# Designing a minibinder against honey bee phospholipase A2

The target is phospholipase A2 from the giant honey bee, Apis dorsata, a venom enzyme that cleaves phospholipids. Its site for this binder spans a helix and neighboring loops, with both nonpolar and charged side chains.

Target sequence: IIYPGTLWCGHGNVSSSPDELGRFKHTDSCCRSHDMCPDVMSAGESKHGLTNTASHTRLSCDCDDKFYDCLKNSSDTISSYFVGEMYFNILDTKCYKLEHPVTGCGKRTEGRCLNYTVDKSKPKVYQWFDLRKY

Starting minibinder, 80 residues: SMINMIKTILKIILIQILIPKFLMHPKLRKKLEKVEKQIDEEDDSKNKKKLEKKAKKLEKEIDTKKQQIRLIMFLLDQLN

Predicted starting complex, target first:
């Protein structure tokens, strides 16, 4: 579904060109940048030694972090809040990145790790991480 | 067409169900955060268990709302 007033927020897009933006231009530009993430795993895809077992695409943590910050700084406050709440707080997805092997979690709330502990004596490997709360 | 009109009516109904659930979800999460802080500050084991039971109930309610929102969003996507 595409959030009303945007062309890029949701499943797929309805734009006639990459430069076309909907009514909520700032939110829609954040979604467009997120949709153009160069490092993604489609549902069921294996990449970087990981397998995406979700029924939806998962992205590199760099893309999801940029998306988070883009929405938080958007002048389209209501539309950006809706999109951010749906993606970060309700979807329950994860992102992937290179990091020293995770050994545990220092603090957890509502099933998400707030503070990962890692083994810095070992090389970084691709792993799944929880998203920030929006 | 008849089919497009039925799809439009269903979308409207689903959005009307979605809005209150979406608005309640962050309120429930904030309420849980308050209870979690009370658990950290509580010294009495009996009172702590009461607070933990309250937190667990809120966690279930939050999860139910989340699953309902996801289902509604999925159904809206199928009507495209």
């Amino acid at each position: 579904i595409i959030y009303p007033g945007t062309l890029w927020c949701g499943h797929g897009n309805v734009s006639s060109s990459p430069d076309e933006l909907g009514r909520f231009k700032h939110t829609d530009s954040c979604c467009r940048s997120h949709d153009m993430c160069p490092d993604v795993m489609s549902a069921g895809e294996s990449k970087h030694g990981l397998t995406n077992t979700a029924s939806h695409t998962r992205l590199s943590c760099d893309c999801d972090d940029k998306f988070y910050d883009c929405l938080k700084n958007s002048s389209d406050t209501i539309s950006s809040y809706f999109v951010g709440e749906m993606y970060f707080n309700i979807l329950d997805t994860k992102c992937y990145k290179l990091e020293h092997p995770v050994t545990g979690c220092g603090k957890r709330t509502e099933g998400r790790c707030l503070n990962y502990t890692v083994d810095k004596s070992k090389p970084k490997v691709y792993q799944w991480f929880d998203l920030r709360k929006y | 067409s008849m089919i497009n009109m039925i799809k439009t009516i269903l979308k409207i109904i689903l959005i009307q169900i979605l809005i209150p659930k979406f608005l309640m979800h962050p309120k429930l999460r904030k309420k849980l955060e308050k209870v979690e802080k009370q658990i950290d500050e509580e010294d009495d084991s009996k009172n702590k268990k009461k607070l933990e039971k309250k937190a667990k109930k809120l966690e279930k309610e939050i999860d139910t709302k989340k699953q309902q929102i996801r289902l509604i969003m999925f159904l809206l996507d199928q009507l495209n």

All structures and outcomes here come from a computational model, so they are plausible predictions that no experiment has checked. Each round modifies the current lead, the best design so far. Target residues are labelled as such; all others belong to the binder.

## Round 1: I69N/M73D/D77Y

What happens when the binder's second helix takes on I69N/M73D/D77Y?

Result: The combination is predicted to be severely damaging and is dropped. Originally, I69 and M73 lie against target M86, I69 also meets target I90, and D77 hydrogen-bonds to the backbone of target I1. The variant cannot be placed reliably. Polar groups facing a nonpolar patch are a plausible cause, though no change is isolated.

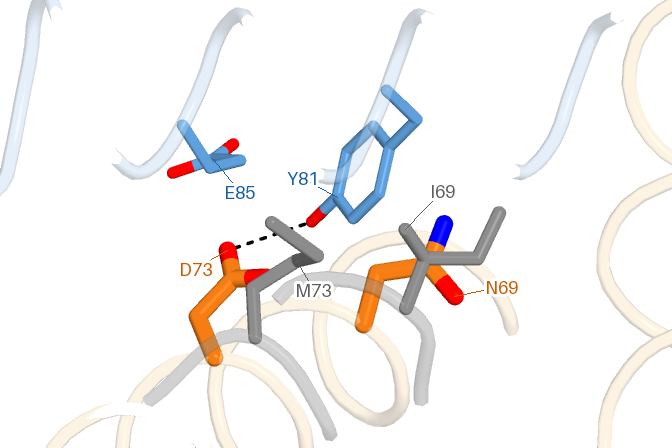
M73D and I69N near target Y81 and E85, with the old binder overlaid on the new pose, old side chains gray, new ones orange and target residues blue. Here and below, any dashes link polar atoms that lie close in one sampled model; only those that persist from model to model count as bonds in the text.

## Round 2: F22W/H25Y/K66Y/R70H

How does the binder fare with the new rings of F22W/H25Y/K66Y/R70H?

Result: They are predicted to destabilize the complex greatly and are not kept. In the current lead, F22 nestles among target Y81, F82, E85, M86 and I90, H25 hydrogen-bonds to target E85, and K66 and R70 form salt bridges with target D92. No dependable arrangement emerges afterward. Crowding at position 22 and lost charge pairing could both contribute.

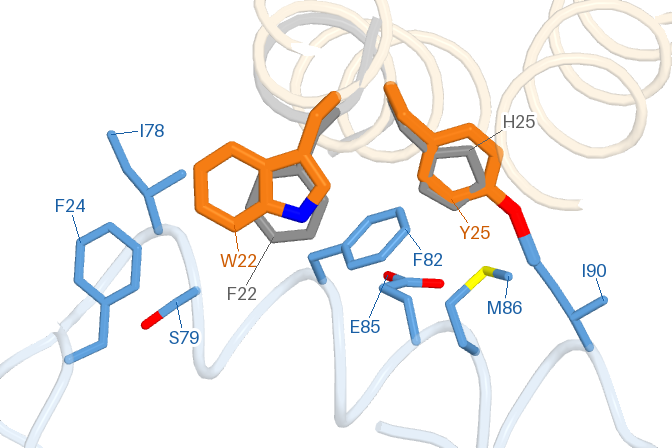
F22W and H25Y near target F82, E85, M86 and I90, with the old binder overlaid on the new pose.

## Round 3: F22M/H25R/E36I/M73F

What does F22M/H25R/E36I/M73F do to the interface?

Result: It is expected to reduce affinity, so the starting design stays. M22 lacks phenylalanine's contacts with target M86 and I90, and I36 loses the hydrogen bond to target T109. R25 forms a salt bridge with target E85 but approaches the positive target K133, while F73 adds target L7. The binder shifts, gaining contacts around target Y81 and F82 as R29 and L32 leave target E110, apparently a poor trade.

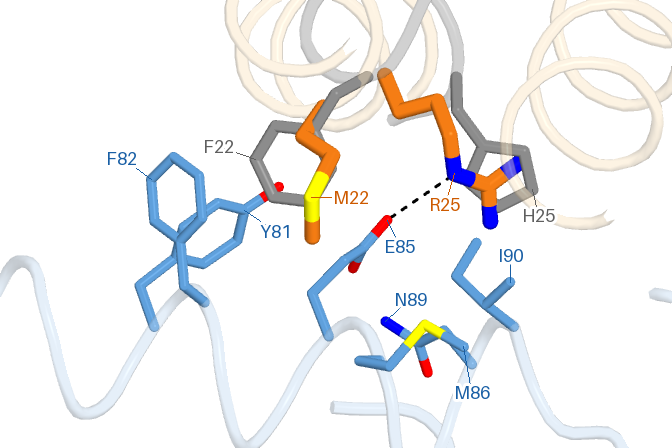
F22M and H25R beside target Y81, F82, E85, M86, N89 and I90.

## Round 4: R70Q

What follows when R70Q replaces a positive charge with a neutral amide?

Result: The change is predicted to be damaging and is set aside. Q70 keeps the hydrogen bond to the backbone of target I90 and touches target I2, but the salt bridge with target D92 disappears, as does K66's packing there. New M73 contacts do not compensate, suggesting that arginine's charge and reach matter.

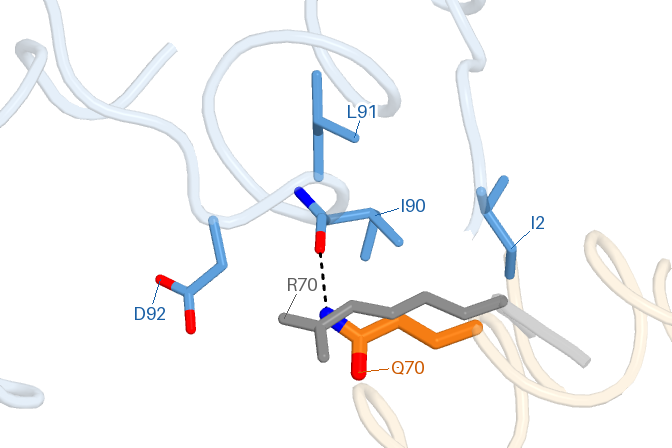
R70Q with target I2, I90, L91 and D92.

## Round 5: P26V

How does P26V, within the first helix, affect the design?

Result: It is predicted to be highly advantageous and becomes the current lead. Proline only grazes target Y81 and E85, whereas valine settles against both. Farther away, E59 gains packing and a hydrogen bond to the backbone of target E110. Valine may fill the space better, and removing proline restores a backbone amide hydrogen, which may steady the helix.

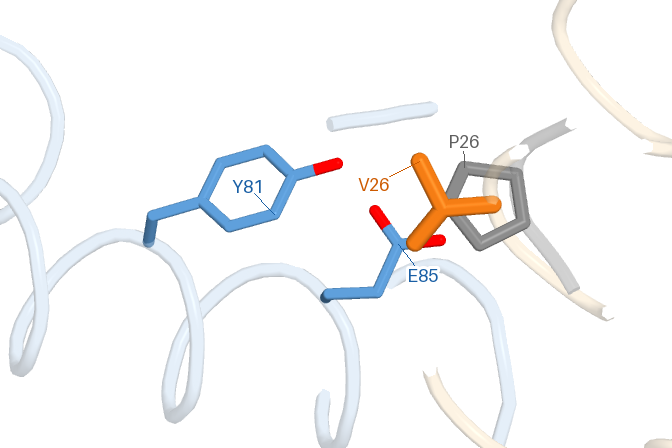
P26V beside target Y81 and E85.

## Round 6: H25D

What is the effect of introducing an acid with H25D?

Result: The change is predicted to be tolerated, with no real gain, and is not adopted. D25 still touches target I90, but trades histidine's hydrogen bond to target E85 for a close approach of like charges. New salt bridges from R29 and K66 to target E110 may offset that cost.

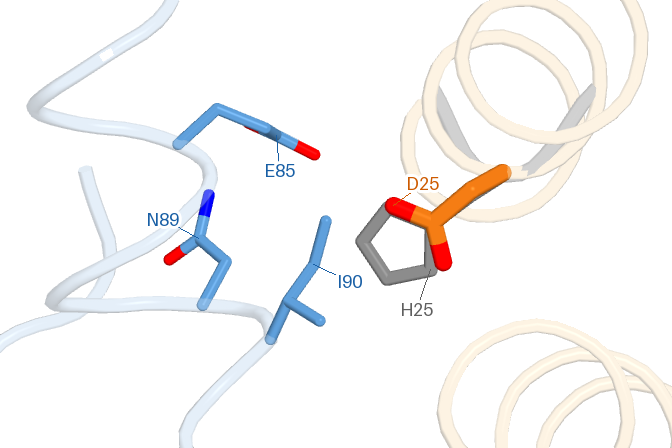
H25D with target E85, N89 and I90.

## Round 7: V35I/Q38E/D40E/R70K

Where do the chemically modest swaps V35I/Q38E/D40E/R70K leave the binder?

Result: Together they are predicted to destabilize the complex and are discarded. Positions 35 and 38 make no lasting target contact, and E40 preserves the salt bridge with target K107. K70 still pairs with target D92 but loses arginine's hydrogen bond to the target I90 backbone and its contact with target L91. Charge alone may therefore be insufficient, although the other changes could contribute.

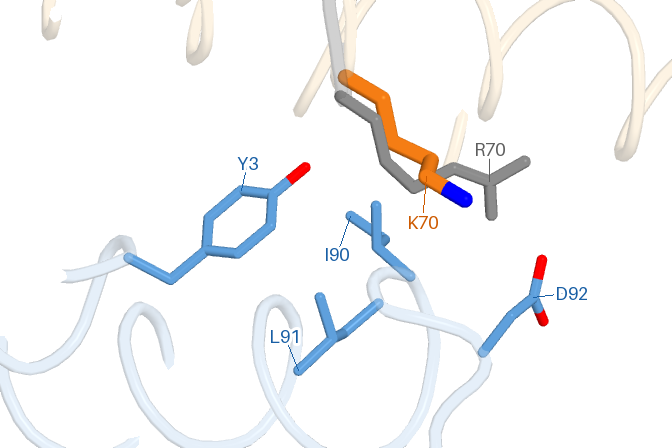
R70K with target Y3, I90, L91 and D92.

## Round 8: F22V/R29H/L32Y/R70V

How does the complex respond to F22V/R29H/L32Y/R70V?

Result: This set is expected to reduce affinity sharply, and the current lead stands. Beforehand, F22 covers the nonpolar patch, L32 touches target E110, and R29 and R70 pair with target E85 and D92, respectively. The variant's placement is too uncertain to read contacts from, but smaller side chains at 22, 29 and 70 probably cannot do the same work.

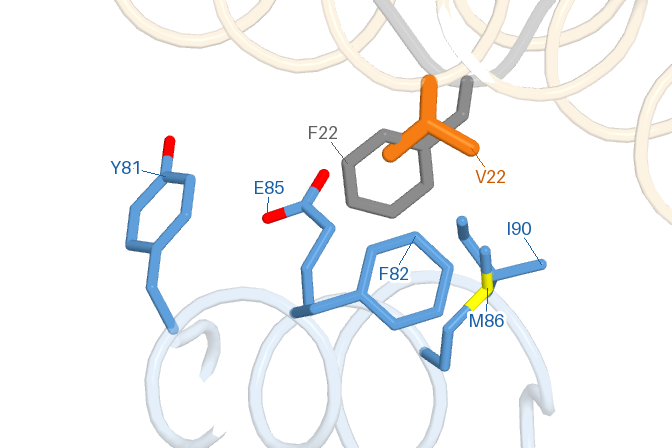
F22V among target Y81, F82, E85, M86 and I90.

## Round 9: R29H/K66H/R70I

What comes of exchanging three basic residues through R29H/K66H/R70I?

Result: The exchange is predicted to be very damaging and is not retained. The original residues form salt bridges with target E85 and D92, whereas histidine is mostly neutral and isoleucine is nonpolar. The model finds no convincing pose, plausibly because those acids lose their partners.

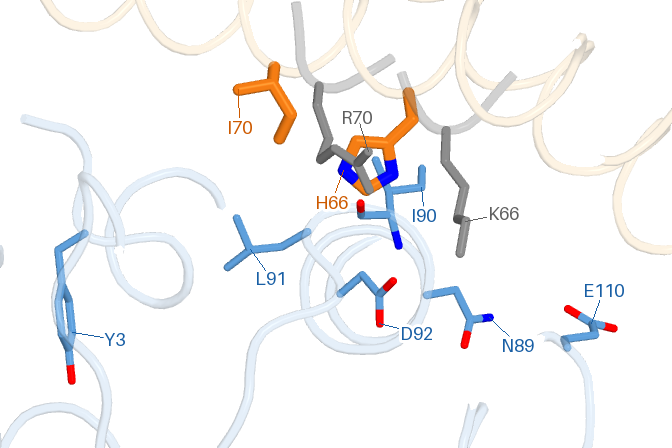
K66H and R70I near target N89, I90, L91, D92 and E110.

## Round 10: L18F/H25F/Q68E

What do two phenylalanines and an acid bring in L18F/H25F/Q68E?

Result: They are predicted to be tolerated, leaving the current lead in place. L18 merely brushes target F82, while F18 rests against target F82 and M86. F25 lies on target N89 and I90 but gives up the hydrogen bond to target E85, and E68 makes no persistent contact. Losses elsewhere, including D40's salt bridge with target K107, may cancel the added packing.

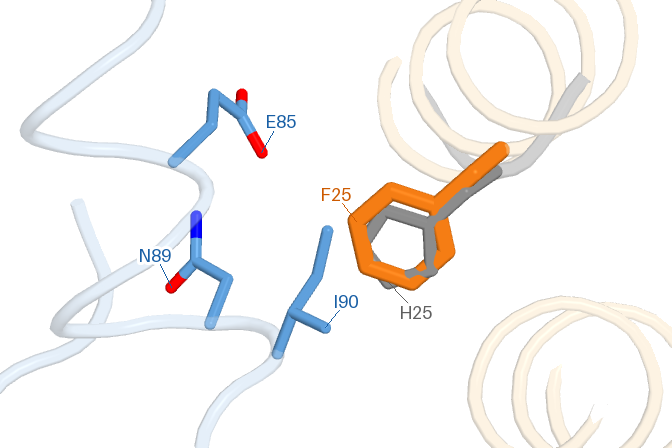
H25F beside target E85, N89 and I90.

## Round 11: H25K/R29K/L32K

How does a row of lysines, H25K/R29K/L32K, perform?

Result: It is predicted to destabilize the complex severely and is dropped. H25 and R29 previously engage target E85, and L32 meets target E110; now no trustworthy placement remains. Nearby acids evidently do not guarantee that lysine fits. Repulsion among the lysines, or from target K133, is one possible reason.

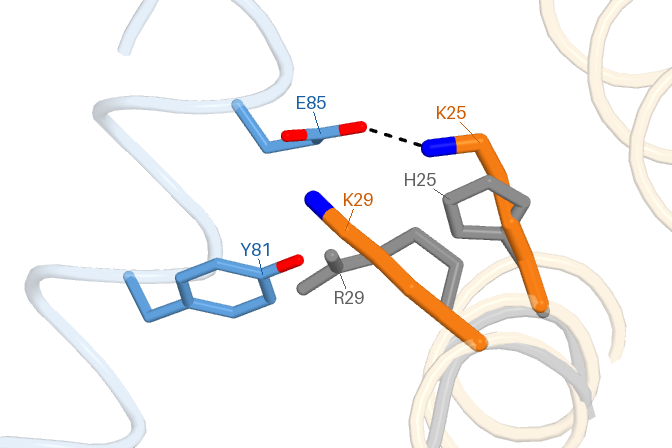
R29K and H25K near target Y81 and E85, with the old binder overlaid on the new pose.

## Round 12: L18F/H25F/K30H/E33D

What happens when the phenylalanines return in L18F/H25F/K30H/E33D?

Result: The set is expected to enhance affinity slightly, and all four changes carry forward. F18 and F25 pack as in round 10, and H30 skims target Y81. Unlike E33, D33 forms a salt bridge with target K133, though it sits near the negative target E110. Elsewhere, E36 pairs with target K133 and R29 with target E110. These charge pairs may supply the edge, but no single change can be credited.

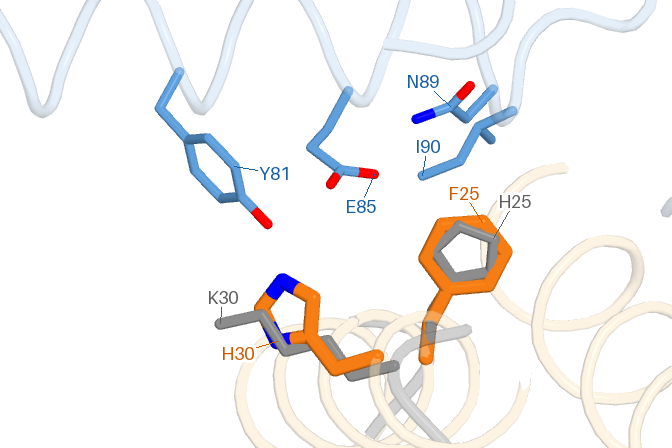
H25F and K30H with target Y81, E85, N89 and I90.

## Round 13: L32N/D43K/L76I

How does L32N/D43K/L76I compare with the current lead?

Result: It is predicted to stabilize the complex a little and takes over as the current lead. N32 hydrogen-bonds to target E110, where leucine only packs. K43 has no regular target contact, and I76 loses leucine's contact with target I1. E59 gains a hydrogen bond to target T109, while E36 loses its bridge to target K133. An amide plausibly suits this polar loop, though its contribution is not isolated.

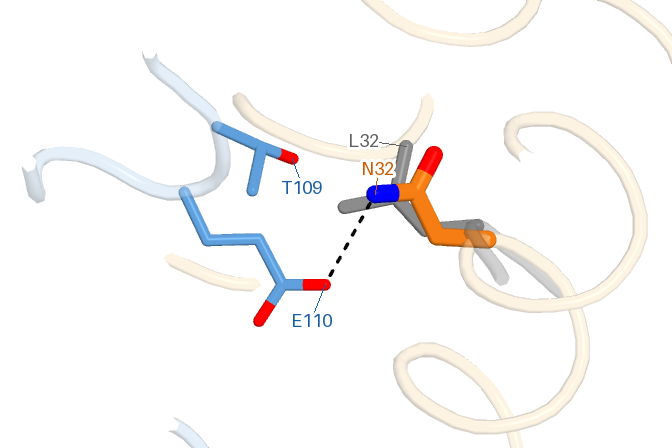
L32N beside target T109 and E110.

## Round 14: M73L

What difference does the branched side chain of M73L make?

Result: Leucine is predicted to be tolerated without benefit, so methionine stays. Both touch target M86, with leucine exchanging target I2 and L7 for target Y3 and P4. One set of largely nonpolar contacts seems to substitute for another.

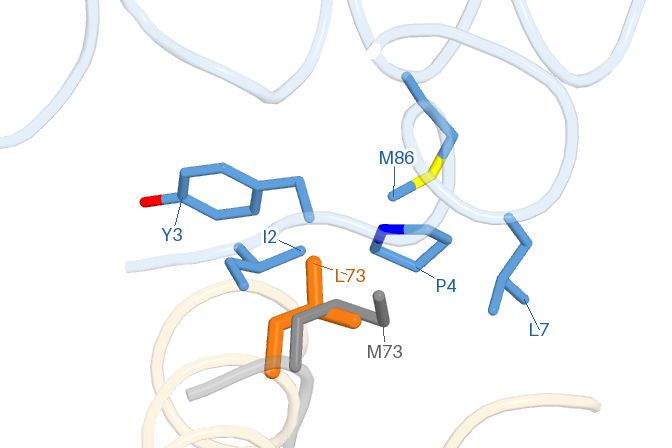
M73L among target I2, Y3, P4, L7 and M86.

## Round 15: M24E/F25H/D33E/F74S

What results from M24E/F25H/D33E/F74S, which restores two starting residues?

Result: The combination is expected to reduce affinity and is not kept. H25 regains its hydrogen bond to target E85 but leaves target N89. E33 loses the salt bridge with target K133, and R29 disengages from target E110. Neither E24 nor S74 holds a target contact. The lost charge pairs may explain the decline, though effects on the binder's fold remain possible.

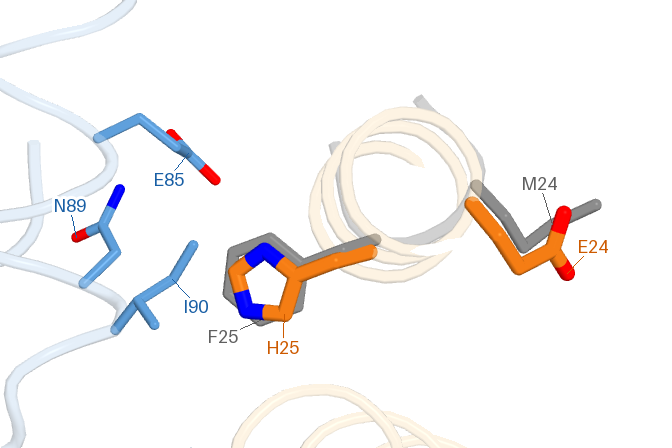
F25H and M24E with target E85, N89 and I90.

## The final design

The best design comes from round 13 and carries L18F/H25F/P26V/K30H/L32N/E33D/D43K/L76I. Together these changes are predicted to be highly advantageous over the start, and the interface is modelled with confidence.

Final sequence: SMINMIKTILKIILIQIFIPKFLMFVKLRHKNDKVEKQIDEEKDSKNKKKLEKKAKKLEKEIDTKKQQIRLIMFLIDQLN

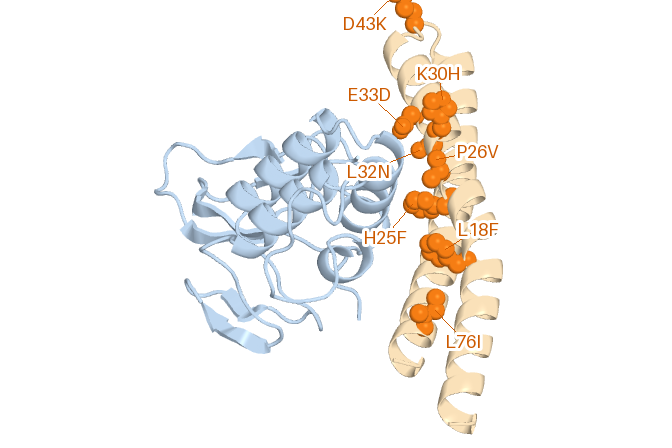
The whole final complex, with the target pale blue, the binder pale orange and side chains that differ from the start as orange spheres.

## What this target wants from a binder

The predictions favor nonpolar coverage of the target helix bearing Y81, F82, M86 and I90. Binder F22 is central, flanked by F18, F25, I69 and methionine or leucine at 73. Valine in place of proline at 26 gives the clearest gain, while position 25 also accepts histidine or aspartate.

Around this patch, they favor well-placed polar partners: K66 and R70 by target D92, R29 by target E85 and E110, N32 and E59 by target E110, D33 by target K133, and E36 and D40 by target K107. Arginine appears to suit position 70 by combining charge with hydrogen bonds to the target backbone.

The predictions argue against replacing R70, since every design that does so fares worse. With less certainty, because the changes come in groups, they also discourage replacing F22, R29 or K66, putting polar residues at 69 and 73, and clustering lysines at 25, 29 and 32.